Q: What is the target?

A: It is an HTH rpiR-type domain-containing protein from Bacillales, or possibly one domain of it. All structures and binding outcomes here are computed predictions, not laboratory measurements.

Q: The target sequence is: MTLNEQIKAKYIRLSKGQKIVAQYIIKQPKKITTESIARISEEIGVSESTIVRFCYAIDVNGFAALQERLRQDLKNPQVQQVESVLW

The starting binder, a 123-residue nanobody, is: QVQLQESGGGLVQAGGSLRLSCTASGRTFDIDATGWFRQAPGKDREFVAAISSSGRKTDNAGSVKGRFTISRDNAKNTVYLQMNSLKPEDTAVYYCAAQPVFLGVAAEYYEYWGQGTQVTVSS

Structure prediction before any mutation:
């Protein structure tokens, strides 16, 4: 199960701030793998604690684990489609 | 934030055609899917059609398949619903709606909604 599939399975129950985090990850996956949590927090206008809580809400153990999961997924060409795979 | 504005509704005779437009403004590049819903008096709101942001994927409700066509013009941030062979049963308020992350066709998945436009099909 890809990180995007994990996010989409939980999406409707996420808080408003967590939905902003989810949208950014789905739309900008490469940026997430290279930027610090502080930079992402600044860019999307949510607290770092919101980003951490988002990770736990999708069953990921913190931001570093999220980045690693996303790096692994991006090695698979099937995951690089811009449109939702689940359409 | 995204704002949606519908236009093109009105009164039409059965067998006629209308084209609805939905123009999006704001953070429009954040949208995965745009769709149309309708609600007739005394009935639940129902899915009509949806289109992906690229335009490559579409879905239509069975009740309108073959008669309604959803399309988009990304240069104008506009989604269209071409409604042909209209029937009195198609009379409803038509709503444009958008999802930032596509989850499916159910109305609860759509985060942004327009105000609606009335379509009335006379016999």
């Amino acid at each position: 199960m890809t990180l995007n599939e994990q996010i989409k399975a939980k999406y409707i129950r996420l808080s408003k701030g967590q939905k902003i985090v989810a949208q950014y990850i789905i739309k900008q996956p490469k940026k997430i793998t290279t930027e610090s949590i502080a930079r992402i927090s600044e860019e999307i206008g949510v607290s770092e604690s919101t980003i951490v809580r988002f990770c736990y809400a999708i069953d990921v153990n913190g931001f570093a684990a999220l980045q690693e999961r996303l790096r692994q997924d991006l090695k698979n060409p099937q995951v690089q489609q811009v449109e939702s795979v689940l359409w | 934030q995204v704002q949606l504005q519908e236009s093109g509704g009105g009164l039409v005779q059965a067998g006629g055609s209308l084209r609805l437009s939905c123009t999006a403004s704001g953070r429009t590049f954040d949208i995965d899917a745009t769709g149309w819903f309708r609600q007739a008096p005394g009935k639940d709101r129902e899915f009509v059609a949806a289109i992906s942001s690229s335009g490559r994927k579409t879905d239509n409700a069975g009740s309108v398949k073959g008669r309604f066509t959803i399309s988009r013009d990304n240069a104008k941030n506009t989604v269209y619903l071409q409604m042909n062979s209209l029937k009195p049963e198609d009379t409803a308020v038509y709503y444009c709606a958008a999802q930032p992350v596509f989850l499916g066709v159910a109305a609860e998945y759509y985060e942004y909604w327009g105000q609606g436009t009335q379509v009335t099909v006379s016999s």

Where does it sit on the target?

A: On a mostly helical surface. With each chain numbered sequentially, not by an antibody scheme, the binder's CDR3 loop covers target K8, Y11, I12, Q23 and I26. CDR1 reaches target K27 and W87, and CDR2 lies beside target E83 and W87.

Q: The first trial is D30S. True or false: this change is predicted to cost the nanobody some binding.

A: False; it gains predicted binding and becomes the current lead. In CDR1, D30 only grazes target K27, and serine grazes both Q23 and K27. Binder P100 also loses its backbone hydrogen bond to K27, so the contacts do not explain the gain.

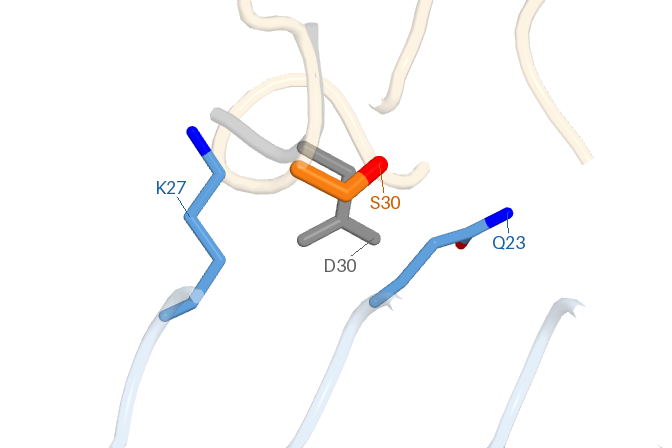
D30S beside target Q23 and K27, with the old side chain gray, the new one orange and target residues blue. In every panel, a dashed line is a polar contact in that particular model; only those that persist from model to model count as bonds in the text.

Q: Is the F29W/T58A/L103E/E108L variant modelled as a poorer binder than the current lead?

A: Yes, far poorer, with no reliable bound arrangement. In the lead, binder F29, T58 and E108 only brush the target, whereas L103 in CDR3 rests against target K8 and Y11. Putting a charge at that packed position may be the problem, but the changes are not tested separately.

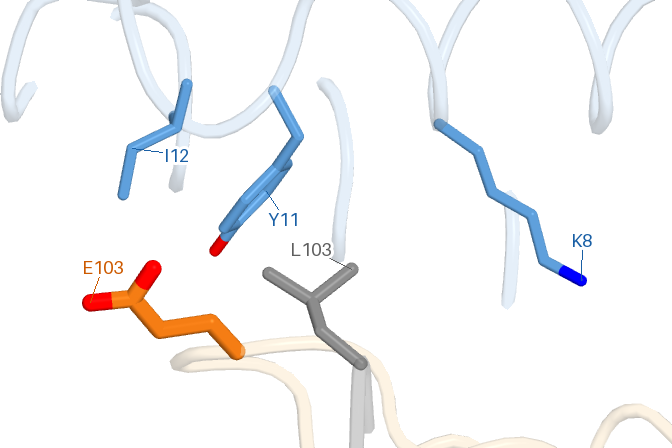
L103E with target K8, Y11 and I12.

Q: Does K57L make for a better or a worse binder in the prediction?

A: Neither; it stays comparable and is not kept. K57 in CDR2 lies against target W87, with a backbone hydrogen bond to it. Leucine loses that bond but packs against both W87 and E83, suggesting that the positive charge is dispensable.

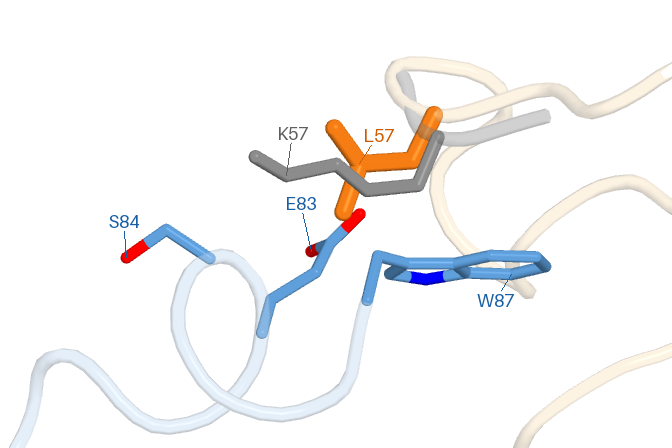
K57L with target E83, S84 and W87.

Q: Is A50S/K57Y expected to bind more strongly than the current lead?

A: No, it is equivalent, so the lead stands. Binder position 50 meets target W87 as either alanine or serine. Tyrosine at 57 gives up the backbone hydrogen bond but spreads over target E83, S84 and W87, while binder F102 gains a backbone hydrogen bond to target K8. The broader contact brings no net benefit.

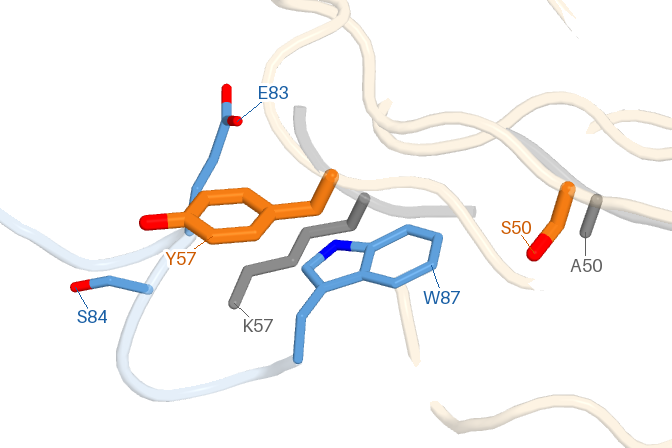
A50S/K57Y with target E83, S84 and W87.

Q: Does A33H/I51V/P100K/L103A weaken predicted binding?

A: Yes, greatly, and the binder's placement becomes uncertain. In the lead, binder A33 sits against target W87, P100 against Q23, and L103 against K8 and Y11, while I51 hardly reaches W87. Losing proline's rigidity or leucine's bulk could unsettle CDR3, and histidine could fit poorly at 33, but no single cause is isolated.

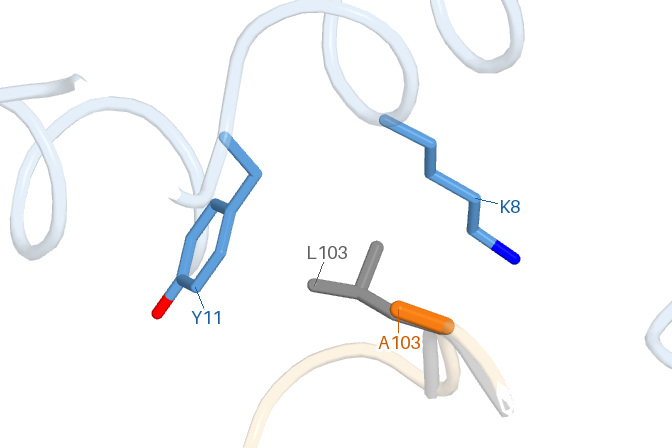
L103A laid onto the earlier design's pose, with target K8 and Y11.

Q: True or false: F102L would cost some binding in the model.

A: False; predicted binding is retained, though the change is not adopted. F102 in CDR3 packs against target W87, whereas leucine merely skims target K8. Binder D59 now meets W87, and binder S52 shifts its packing from W87 to E83. That rearrangement may make up for the missing ring.

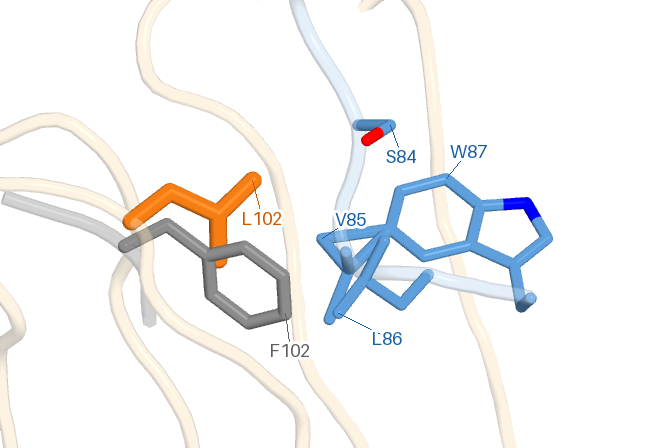
F102L with target S84, V85, L86 and W87.

Q: Is R56L predicted to be a poorer binder than the current lead?

A: No, an equivalent one, and R56 stays. This CDR2 arginine forms a salt bridge with target E83, while leucine has no lasting contact. The bridge apparently adds little, as is common when water competes for the charges.

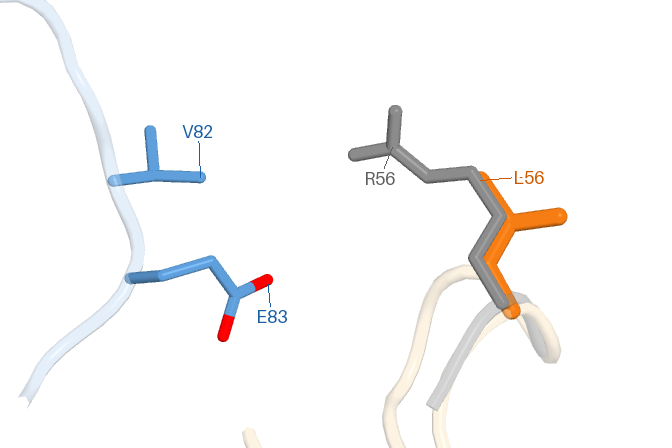
R56L with target V82 and E83.

Q: Does V101I turn this into a better or a worse binder?

A: A better one by prediction, and it joins D30S in the current lead. Both side chains nestle among target K8, Y11, Q23 and I26, so isoleucine's extra carbon probably helps CDR3 fill the same space more fully. Binder P100 regains its backbone hydrogen bond to target K27, while binder S54 loses its hydrogen bond to target E83.

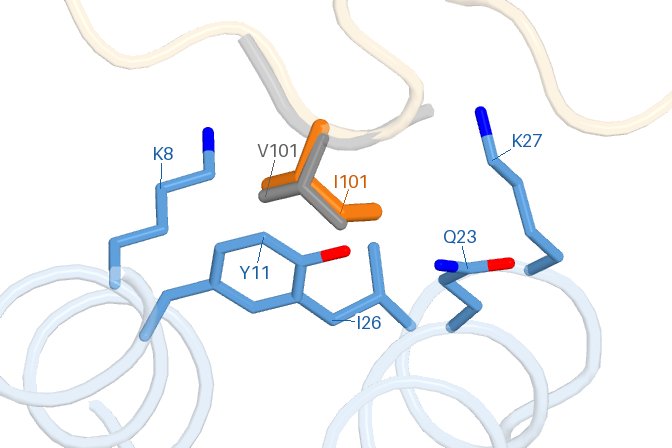
V101I with target K8, Y11, Q23, I26 and K27.

Q: On this background, is K57L a stronger binder than the current lead?

A: No, it is again computed to be equivalent and is left out. Lysine here contacts target E83 and W87. Leucine keeps only W87, which binder D59 now touches too. Position 57 seems to accept quite different side chains.

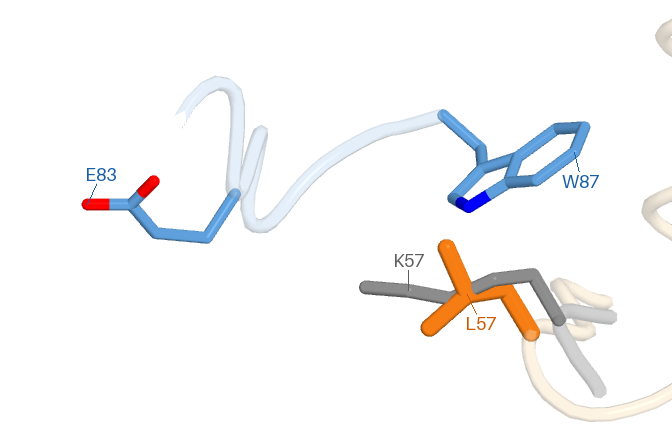
K57L with target E83 and W87.

Q: Does S30I/S52D/I101A/F102Y make the binder weaker?

A: Yes, much weaker in the prediction, which finds no convincing complex. In the lead, binder S30 has a backbone hydrogen bond to target K27, and binder S52 and F102 lie against target W87. Alanine at 101 would leave much of isoleucine's space empty, a plausible cause, although the other changes may contribute.

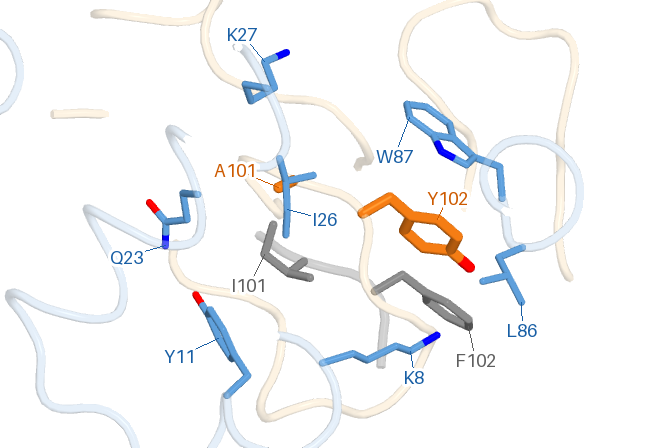
I101A/F102Y with target K8, Y11, Q23, I26 and W87.

Q: True or false: L103I/E111D would cost the binder some binding.

A: False; the predicted gain is large, and both CDR3 changes enter the current lead. I103 packs against target K8 and Y11 as leucine does. D111 keeps glutamate's hydrogen bond to target Y11, and adds packing on that residue and a salt bridge with target K19. Elsewhere, binder Q1 hydrogen-bonds to the backbone of target I44, binder F29 settles against target K27, and binder S52 hydrogen-bonds to target E83. The shorter acid may let the binder seat more closely, but neither change is tried alone.

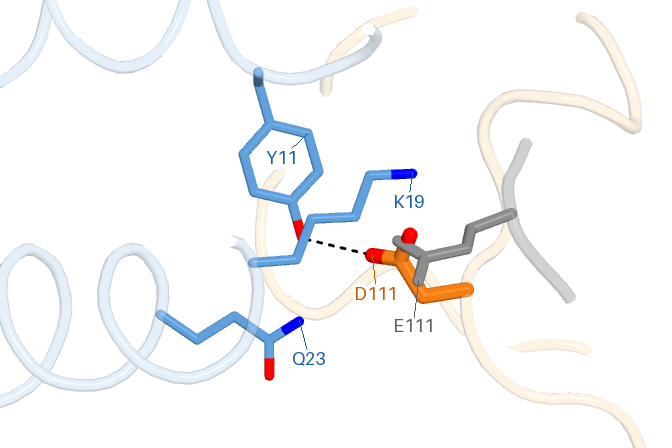
E111D with target Y11, K19 and Q23.

Q: Is the I101W variant a poorer binder than the current lead?

A: Yes, it is predicted to be far poorer, with no dependable placement. Binder I101 is surrounded by target K8, Y11, Q23, I26 and K27. Tryptophan is also hydrophobic, but its rigid double ring is probably too large for that space.

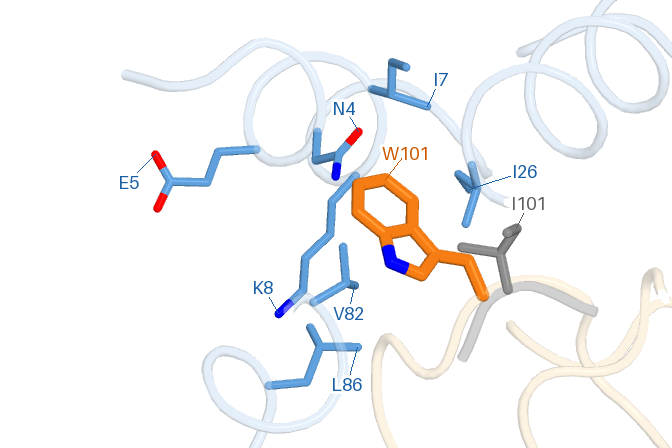
I101W with target residues including I7, K8, I26 and L86.

Q: Is the binder expected to be better or worse with S54D?

A: Neither; it remains comparable, and serine stays. S54 in CDR2 hydrogen-bonds to target E83. Aspartate holds no stable contact, perhaps because the like charges repel, and binder S52 loses its bond to E83 too. As with R56L, polar contacts to E83 look expendable.

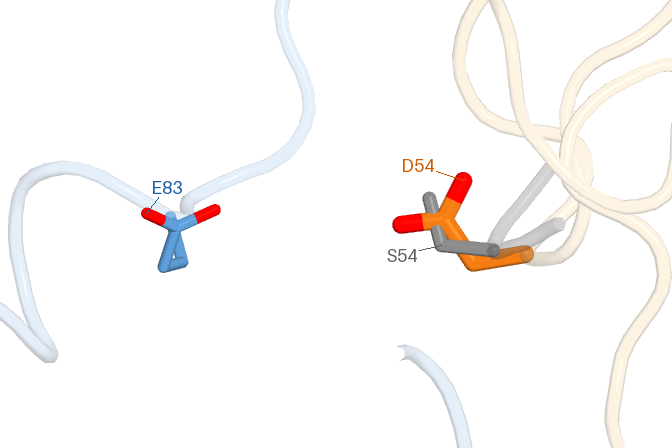
S54D with target E83.

Q: Is A33L/S53N/A107E/Y109F a stronger binder than the current lead?

A: Yes, it is modelled as stronger, and all four changes carry forward. In CDR1, A33 has no consistent contact at this stage, whereas leucine reaches target W87. Binder position 53 loses a faint touch on target E83, position 107 stays off the target, and 109 packs against target I12 with either ring. The added hydrophobic contact at 33 is a reasonable explanation, but the gain belongs to the set.

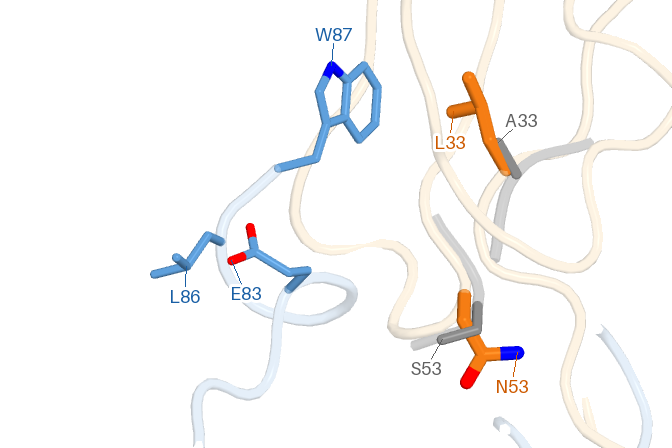
A33L/S53N with target E83, L86 and W87.

Q: Does S52R/Y112F make it a weaker binder?

A: Yes, predicted binding falls sharply. Y112 in CDR3 both hydrogen-bonds to and packs against target Q23, while phenylalanine, lacking the hydroxyl, scarcely touches it. Arginine at 52 loses serine's light touch on target W87. Binder Q1 also lets go of target I44, and binder L33 of W87. The missing hydroxyl, the bulky arginine or both could be responsible.

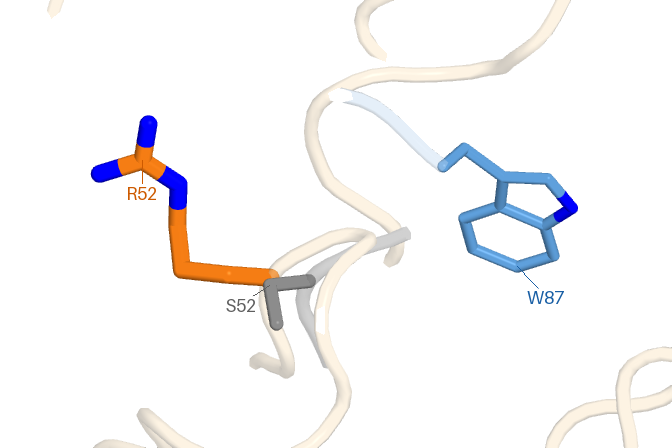
S52R with target W87.

Q: True or false: I101Q would cost some predicted binding.

A: True; the loss is large, and no trustworthy bound structure emerges. Binder I101 packs against target K8, Q23 and I26. Glutamine is similar in size but polar and flexible, which suggests that this spot needs nonpolar character as well as a suitable volume.

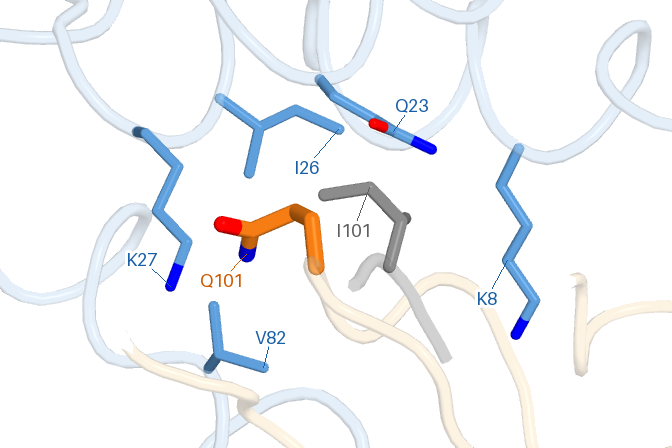
I101Q with target K8, Q23, I26, K27 and V82.

Q: Is S30G/D32R/L33G/D111F a poorer binder than the current lead?

A: Yes, far poorer in the model, which cannot place it with confidence. In the lead, binder S30 hydrogen-bonds to target K27 and binder D32 forms a salt bridge with it. Binder L33 covers target W87, and D111 engages target Y11 and K19. The changes remove the acidic partners of both lysines, put a positive charge near K27 and strip away packing, so several losses probably combine.

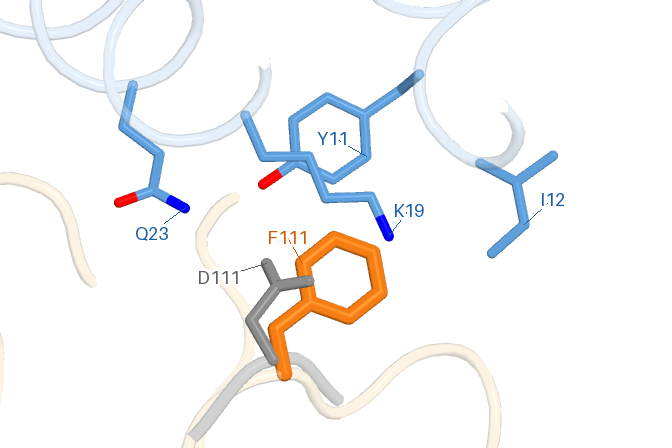
D111F laid onto the earlier design's pose, with target Y11, I12, K19 and Q23.

Q: Which design is best overall?

A: The one carrying D30S/A33L/S53N/V101I/L103I/A107E/Y109F/E111D. It is predicted to bind far better than the starting nanobody, and its interface is modelled with confidence.

Its sequence is: QVQLQESGGGLVQAGGSLRLSCTASGRTFSIDLTGWFRQAPGKDREFVAAISNSGRKTDNAGSVKGRFTISRDNAKNTVYLQMNSLKPEDTAVYYCAAQPIFIGVAEEFYDYWGQGTQVTVSS

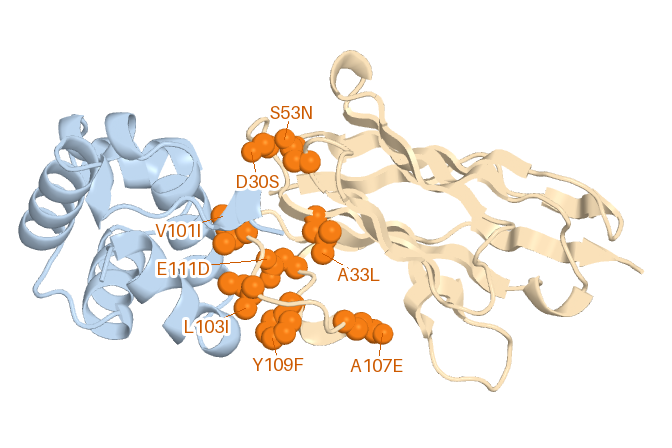
The whole final complex, with the target pale blue, the binder pale orange and side chains that differ from the start as orange spheres.

Q: What does this target want from a binder?

A: The predictions favor a CDR3 that fits snugly against the helical surface. The clearest case is binder position 101, facing target K8, Q23 and I26, where isoleucine improves on valine, and tryptophan and glutamine each fare far worse. Around it, the favored design has proline at 100 against target Q23, a branched hydrophobic residue at 103 against K8 and Y11, and an aromatic ring at 109 against I12. Binder L33 and F102 pack against target W87, though 102 also accepts leucine.

They also favor matched polar partners, although this evidence comes mostly from combined changes: binder S30 and D32 for target K27, binder D111 for target Y11 and K19, and binder Y112 for target Q23. Binder Q1 adds contact with target I20 and I44 but is never varied. CDR2 positions 54, 56 and 57 tolerate the substitutions tried without gaining from them.

The predictions argue against an oversized or polar residue at 101. Less directly, they also argue against shrinking 101 or 103 to alanine, placing a charge at 103, removing the acids that face the target's lysines, and combining arginine at 52 with loss of the hydroxyl at 112.